# A minibinder for a Tat pathway signal sequence domain protein

## The starting interface

The starting design is a helical minibinder of 65 residues. It rests its first two helices against several strands and a loop of its target, a Tat pathway signal sequence domain protein from Alphaproteobacteria. However plausible they look, the structures and binding effects described here are computed predictions, not measurements.

Target sequence: MPLRPFAATLALLLCSPALAQAPASAPASLVLELNALQPAEAGCRVTFLATNRLGGRLDRAAVELALFDAAGTIDRIVTLDFKDLSVDKTKVLQFELAGLQCDGLGRLLVNDITACEGAISPPTICLDALETSTRLDVDFGV

Starting binder sequence: GPEDDMDPYQRQIFEYLLREHREARANGSPEYEEIRQAFARFLYRVAKNKEAMLEFMREQEVIAA

On binder helix 1, Tyr9 lies against target Phe68, Arg107 and Leu109. Binder Gln12 touches target Phe68, Thr73 and Ile74 and hydrogen-bonds to the backbone of Gly72 and Ile74. Binder Ile13 meets target Ala66, Phe68 and Asn111. Further along, binder Tyr16 covers target Ile74, Arg76 and Ile77, and binder Leu17 also leans on Ile77.

On binder helix 2, Arg41 and Arg45 form salt bridges with target Asp112, and Arg45 also hydrogen-bonds to target Asn111.

Each mutant is made from, and compared with, the current lead, meaning the best design so far.

## The helix 1 face and a position on helix 2

For predicted binding, is the tyrosine 9 to aspartate mutant an upgrade or a downgrade?

Result: A predicted upgrade. The tyrosine's packing against target Phe68, Arg107 and Leu109 gives way to a salt bridge between binder Asp9 and target Arg107. Nearby, binder Ile13 trades its contact with target Phe68 for one with Ile77. Pairing the arginine's positive charge seems to be worth more than laying a ring against it. This mutant becomes the current lead.

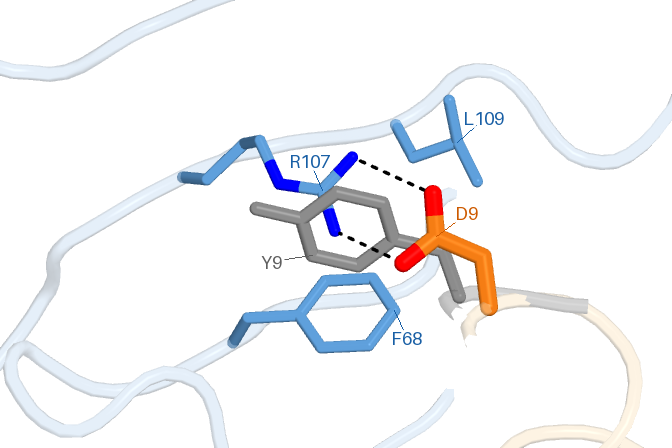
Tyrosine 9 to aspartate, with the old side chain in gray, the new one in orange, and target Phe68, Arg107 and Leu109 in blue. Only one of the repeated predictions is pictured each time, with dashes for its possible hydrogen bonds; the text follows the consensus of the predictions, so the two can differ.

Does changing tyrosine 16 to alanine raise predicted binding?

Result: It doesn't; it lowers predicted binding sharply. The tyrosine spans target Ile74, Arg76 and Ile77, whereas alanine reaches only Ile74. A methyl group probably leaves too much of this largely nonpolar patch uncovered, and Tyr16 stays.

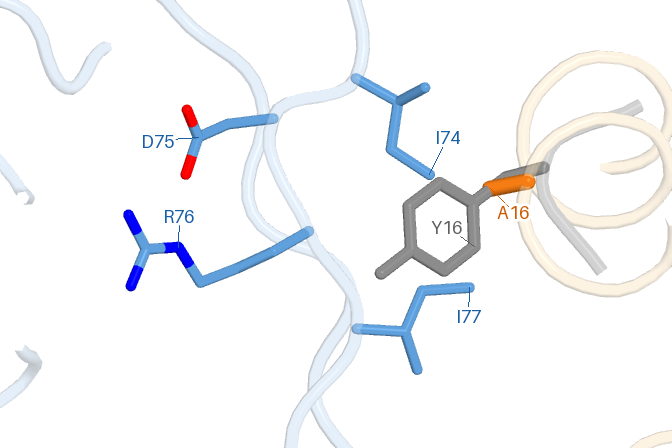
Tyrosine 16 to alanine, beside target Ile74, Asp75, Arg76 and Ile77.

Going by predicted binding, would you regret ordering isoleucine 13 to threonine?

Result: Probably; binding is predicted to get much worse. In the current lead, the isoleucine sits against target Ala66, Ile77 and Asn111. The mutant cannot be placed reliably on the target, so its contacts are unknown. Threonine is branched like isoleucine but smaller and polar, which suggests that the site needs nonpolar bulk.

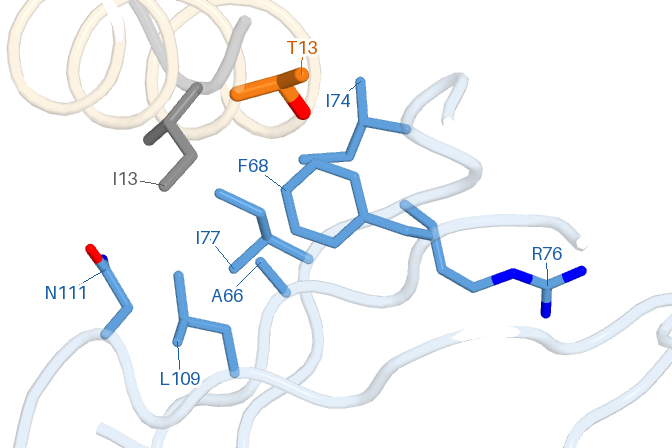
Isoleucine 13 to threonine, among target residues including Ala66, Phe68, Ile77 and Asn111.

Would phenylalanine 39 to leucine hurt the binder's modelled grip on the target?

Result: No, it is predicted to improve it. Neither side chain at this helix 2 position keeps a lasting contact with the target, so the contacts do not explain the gain. An effect on how the binder's own helices settle is one possibility. Leu39 joins Asp9 in the current lead.

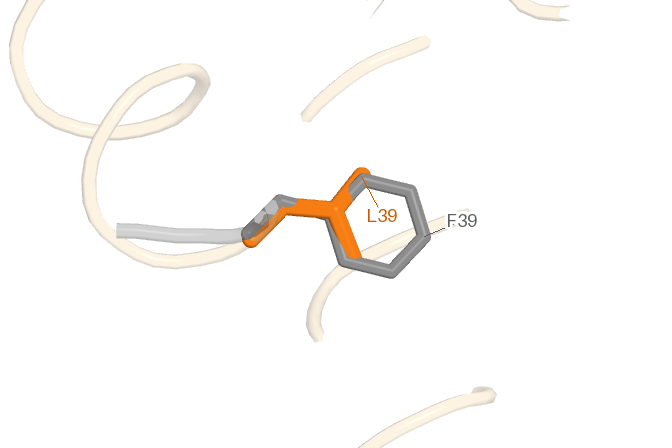
Phenylalanine 39 to leucine, with no target residue near enough to be drawn.

Does isoleucine 13 to alanine represent an improvement in predicted binding?

Result: No, a large predicted regression. Alanine removes most of the side chain that fits against target Ala66, Ile77 and Asn111, and no trustworthy bound arrangement emerges. Since alanine adds no polar group, lost bulk is the simplest explanation for both this mutant and the threonine one.

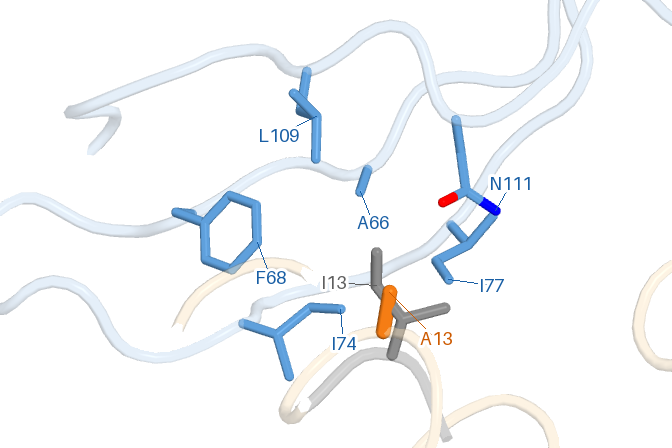
Isoleucine 13 to alanine, among target residues including Ala66, Phe68, Ile77 and Asn111.

Is the aspartate 9 to phenylalanine version expected to be a better binder than the current lead?

Result: No, it is expected to be a far poorer one. In the current lead, Asp9 touches target Phe68 as well as pairing with Arg107. Phenylalanine lies against both but cannot form a salt bridge. Binder Ile13 regains its contact with target Phe68, which apparently does not make up for the missing charge pair.

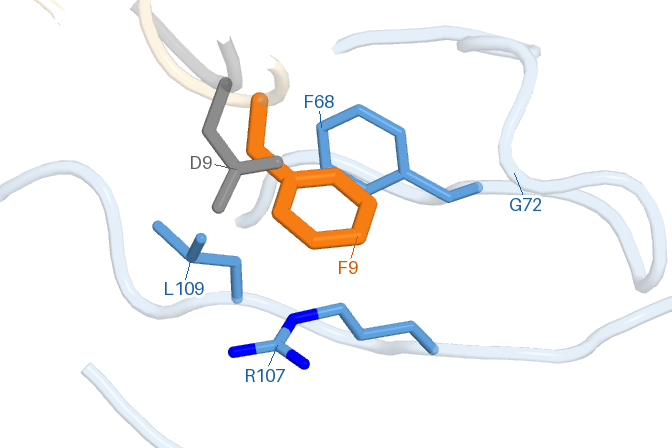
Aspartate 9 to phenylalanine, with target Phe68, Gly72, Arg107 and Leu109.

Is glutamine 12 to valine an upgrade or a downgrade for modelled binding?

Result: A steep predicted downgrade. Valine still touches target Phe68 and Ile74, but it loses Thr73 and the glutamine's hydrogen bonds to the backbone of Gly72 and Ile74. Binder Asp9 also parts from target Phe68, and binder Ile13 from target Ile77. The glutamine's amide likely fastens helix 1 to the target loop in a way that a short hydrocarbon cannot.

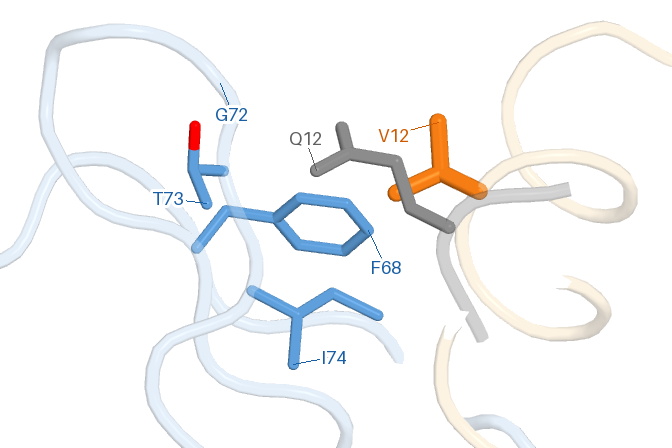
Glutamine 12 to valine, next to target Phe68, Gly72, Thr73 and Ile74.

## Around target Glu64, Ile77 and Asp112

Does alanine 38 to leucine raise computed binding?

Result: It doesn't; computed binding falls a long way. On helix 2, the alanine only grazes target Glu64, while leucine presses against it. Binder Asp9 shifts from target Phe68 to Leu109, and binder Gln12 loses its packing against target Ile74. A bulky nonpolar group is a poor partner for a carboxylate, and it may also nudge the binder out of position.

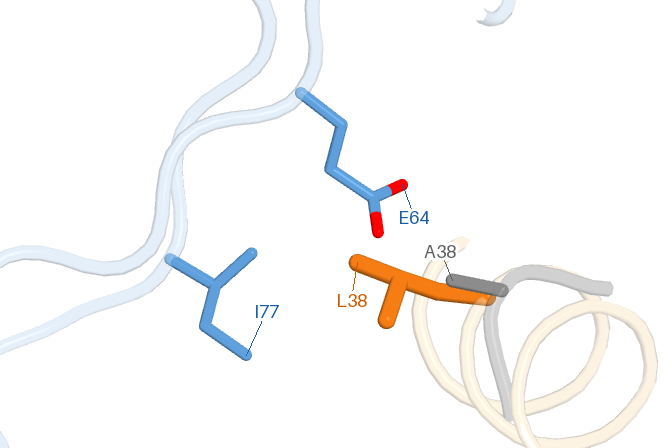
Alanine 38 to leucine, near target Glu64 and Ile77.

If the predictions hold, is arginine 41 to phenylalanine an order you would regret?

Result: Probably; expected binding is much weaker. In the current lead, Arg41 forms salt bridges with target Glu64 and Asp112. The mutant's placement is too uncertain for its contacts to be read, but an uncharged ring cannot pair with these acidic residues, which is a likely reason for the loss.

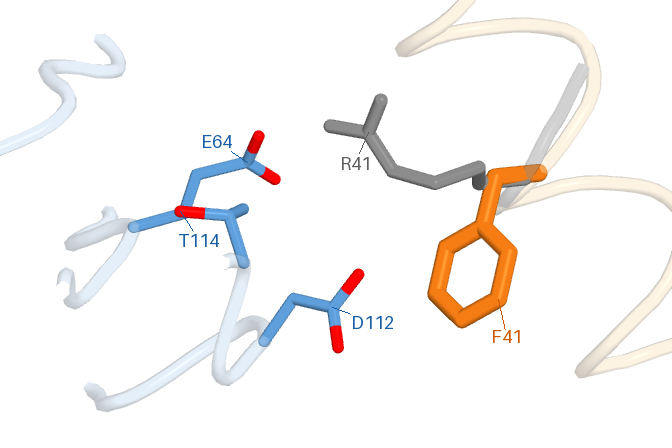
Arginine 41 to phenylalanine, with the mutant laid onto the earlier design's pose beside target Glu64, Asp112 and Thr114.

Would alanine 38 to aspartate loosen the binder's predicted hold?

Result: Yes, it is predicted to weaken binding. Where alanine just brushes target Glu64, aspartate brings one negative charge close to another, and binder Arg41 loses its salt bridge to that glutamate. Repulsion probably contributes here. Since leucine also fares poorly, the broader inference is that position 38 suits a small, neutral residue.

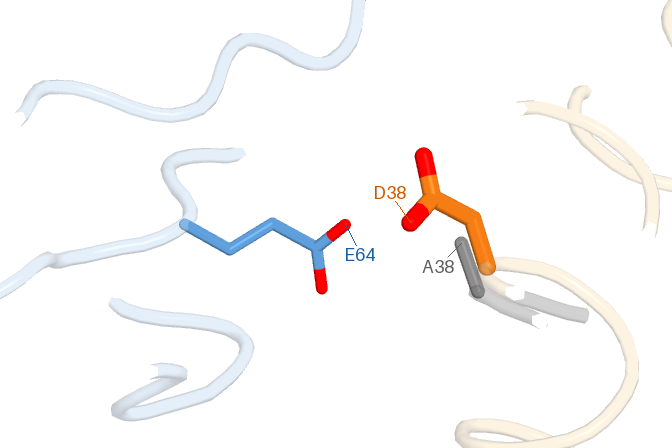
Alanine 38 to aspartate, beside target Glu64.

Does leucine 17 to arginine amount to an improvement in modelled binding?

Result: No, a predicted regression. Arginine at this helix 1 position keeps the leucine's contact with target Ile77 and adds a salt bridge to Glu64, while binder Asp9 picks up target Leu109. These gains do not explain the decline. Perhaps partly burying a charge beside Ile77 costs more than the salt bridge returns.

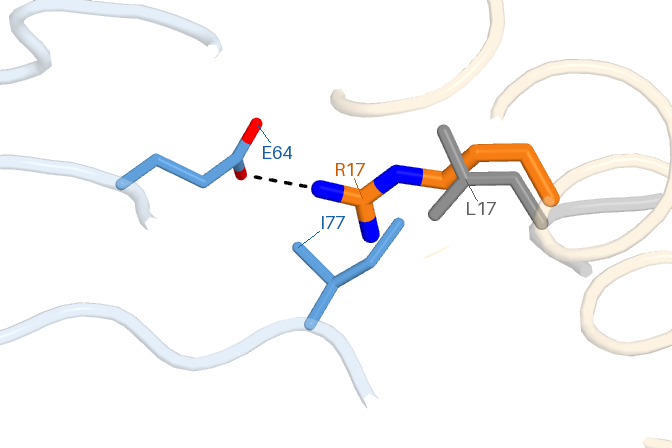
Leucine 17 to arginine, with target Glu64 and Ile77.

Compared with the current lead, is the phenylalanine 42 to aspartate version predicted to be the better binder?

Result: No, it is predicted to be the poorer one. The phenylalanine, on helix 2, makes only glancing contact with target Asn111, whereas aspartate puts a negative charge near target Glu64 and Asp112. Binder Arg41 loses its salt bridge to target Asp112 and binder Arg45 a hydrogen bond to target Asn111, although binder Gln10 gains one to that asparagine. Repulsion plausibly unsettles this polar network, and removing the ring may also loosen the binder's own packing.

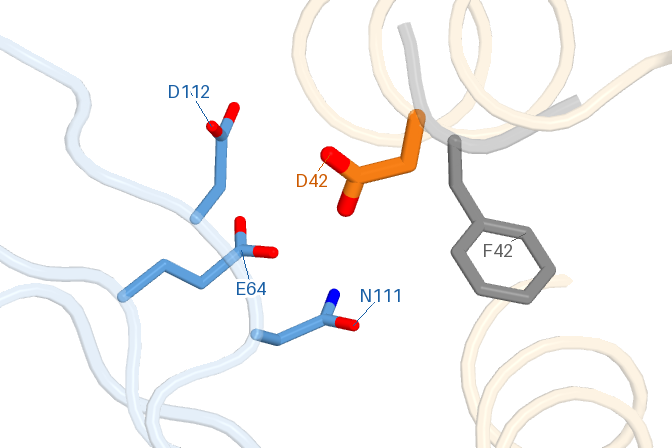
Phenylalanine 42 to aspartate, near target Glu64, Asn111 and Asp112.

For computed binding, is leucine 17 to phenylalanine an upgrade or a downgrade?

Result: A computed upgrade. Both side chains rest on target Ile77, so no new partner accounts for the gain. The broader ring may cover the isoleucine more fully, and a preference for nonpolar surface would also fit the result with arginine. Phe17 is carried forward with Asp9 and Leu39.

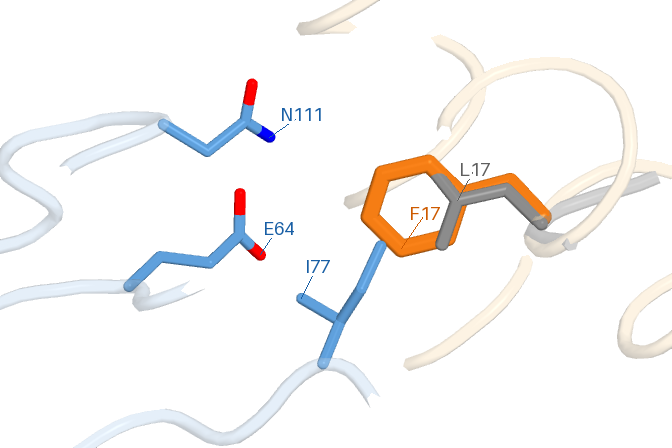
Leucine 17 to phenylalanine, with target Glu64, Ile77 and Asn111.

## The binder's C-terminal end

Does glutamate 61 to glycine raise predicted binding?

Result: It doesn't; predicted binding is essentially flat. The position lies in a binder loop, where neither residue makes sustained contact with the target. Losing the charge and freeing the backbone appear to matter little, and the current lead keeps Glu61.

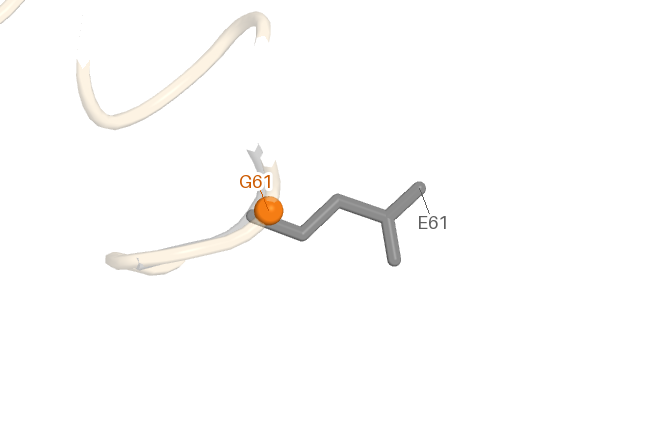
Glutamate 61 to glycine, with no target residue close enough to show.

As far as predicted binding goes, would you regret ordering glutamine 60 to asparagine?

Result: Not really; predicted binding is about the same. The substitution shortens an amide side chain on helix 3, and neither version engages the target in a lasting way, which fits the lack of an effect. It is not carried forward.

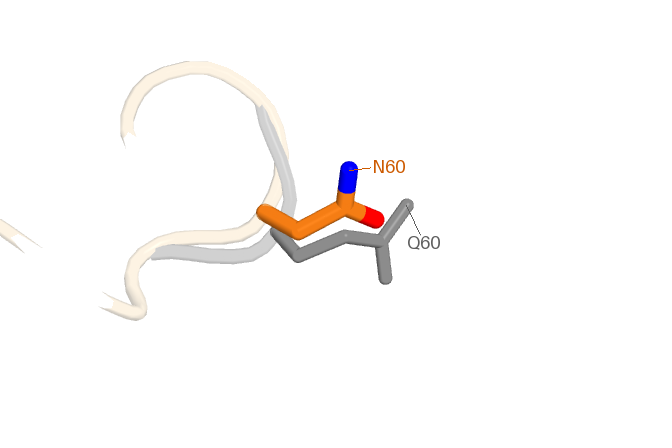
Glutamine 60 to asparagine, with no target residue within drawing range.

## Opposite target Arg107, Asn111 and Asp112

Would aspartate 9 to phenylalanine hurt the modelled grip now that the current lead carries Phe17?

Result: Yes, it is expected to weaken binding. Here Asp9 touches target Phe68 and Leu109 and pairs with Arg107. Phenylalanine rests against Phe68 and Arg107 but gives up Leu109 and the salt bridge, while binder Ile13 again gains target Phe68. Seeing a loss in both backgrounds strengthens the inference that the negative charge matters.

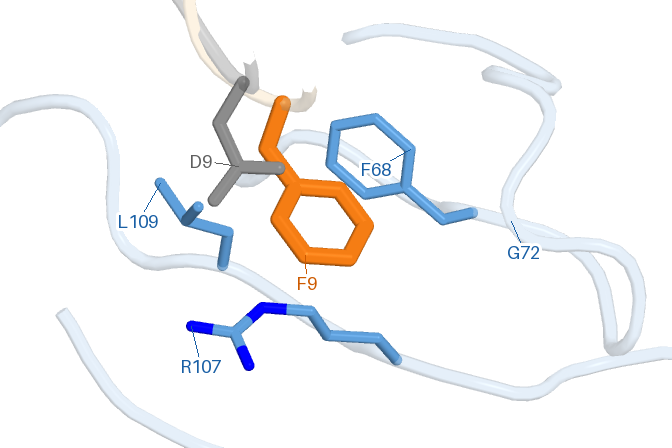
Aspartate 9 to phenylalanine, shown with target Phe68, Gly72, Arg107 and Leu109.

Is arginine 45 to methionine an improvement in computed binding?

Result: No, a computed regression. The arginine hydrogen-bonds to the backbone and side chain of target Asn111, and it lies against Asp112 while forming a salt bridge with it. Methionine merely skims Asn111. It offers much of arginine's length without the charged, hydrogen-bonding tip, so reach alone seems insufficient.

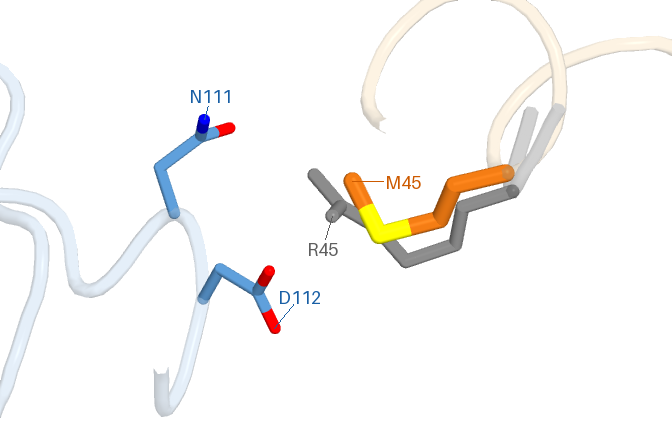
Arginine 45 to methionine, facing target Asn111 and Asp112.

Is the arginine 45 to alanine version predicted to bind better than the current lead?

Result: No, it is predicted to bind less well. Alanine retains none of the arginine's interactions with target Asn111 and Asp112, and binder Asp9 also loses touch with target Phe68. Long and short uncharged replacements both fall behind, which points to the guanidinium group as the useful part. Arg45 stays.

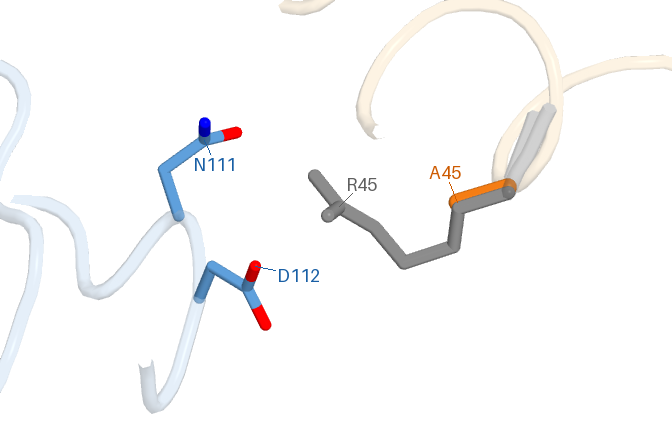
Arginine 45 to alanine, facing target Asn111 and Asp112.

## The whole interface

The best design overall combines tyrosine 9 to aspartate, leucine 17 to phenylalanine and phenylalanine 39 to leucine. It is predicted to bind far better than the starting design, and its interface is modelled with confidence.

Final binder sequence: GPEDDMDPDQRQIFEYFLREHREARANGSPEYEEIRQALARFLYRVAKNKEAMLEFMREQEVIAA

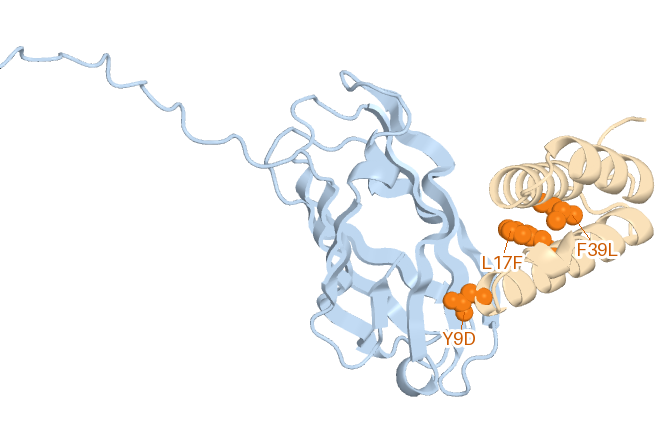
The whole final complex, with the target in pale blue, the binder in pale orange, and the side chains that differ from the start as orange spheres.

On binder helix 1, the predictions favor polar anchors next to a nonpolar patch. Aspartate at position 9 pairs with target Arg107, and glutamine at 12 hydrogen-bonds to the target backbone at Gly72 and Ile74. Isoleucine at 13 fits against target Ala66, Ile77 and Asn111, while tyrosine at 16 and phenylalanine at 17 cover the target surface around Ile74 and Ile77.

On binder helix 2, they favor arginines at 41 and 45 facing target Asp112, with Arg45 also hydrogen-bonding to target Asn111. Alanine is preferred at 38, and leucine over phenylalanine at 39 for reasons the contacts do not reveal.

The predictions argue against an aromatic ring at binder position 9, smaller side chains at 12, 13 or 16, arginine at 17, and uncharged replacements at 41 or 45. They also favor keeping bulk out of position 38, and keeping negative charge out of 38 and 42, where it would face the target's acidic patch at Glu64 and Asp112.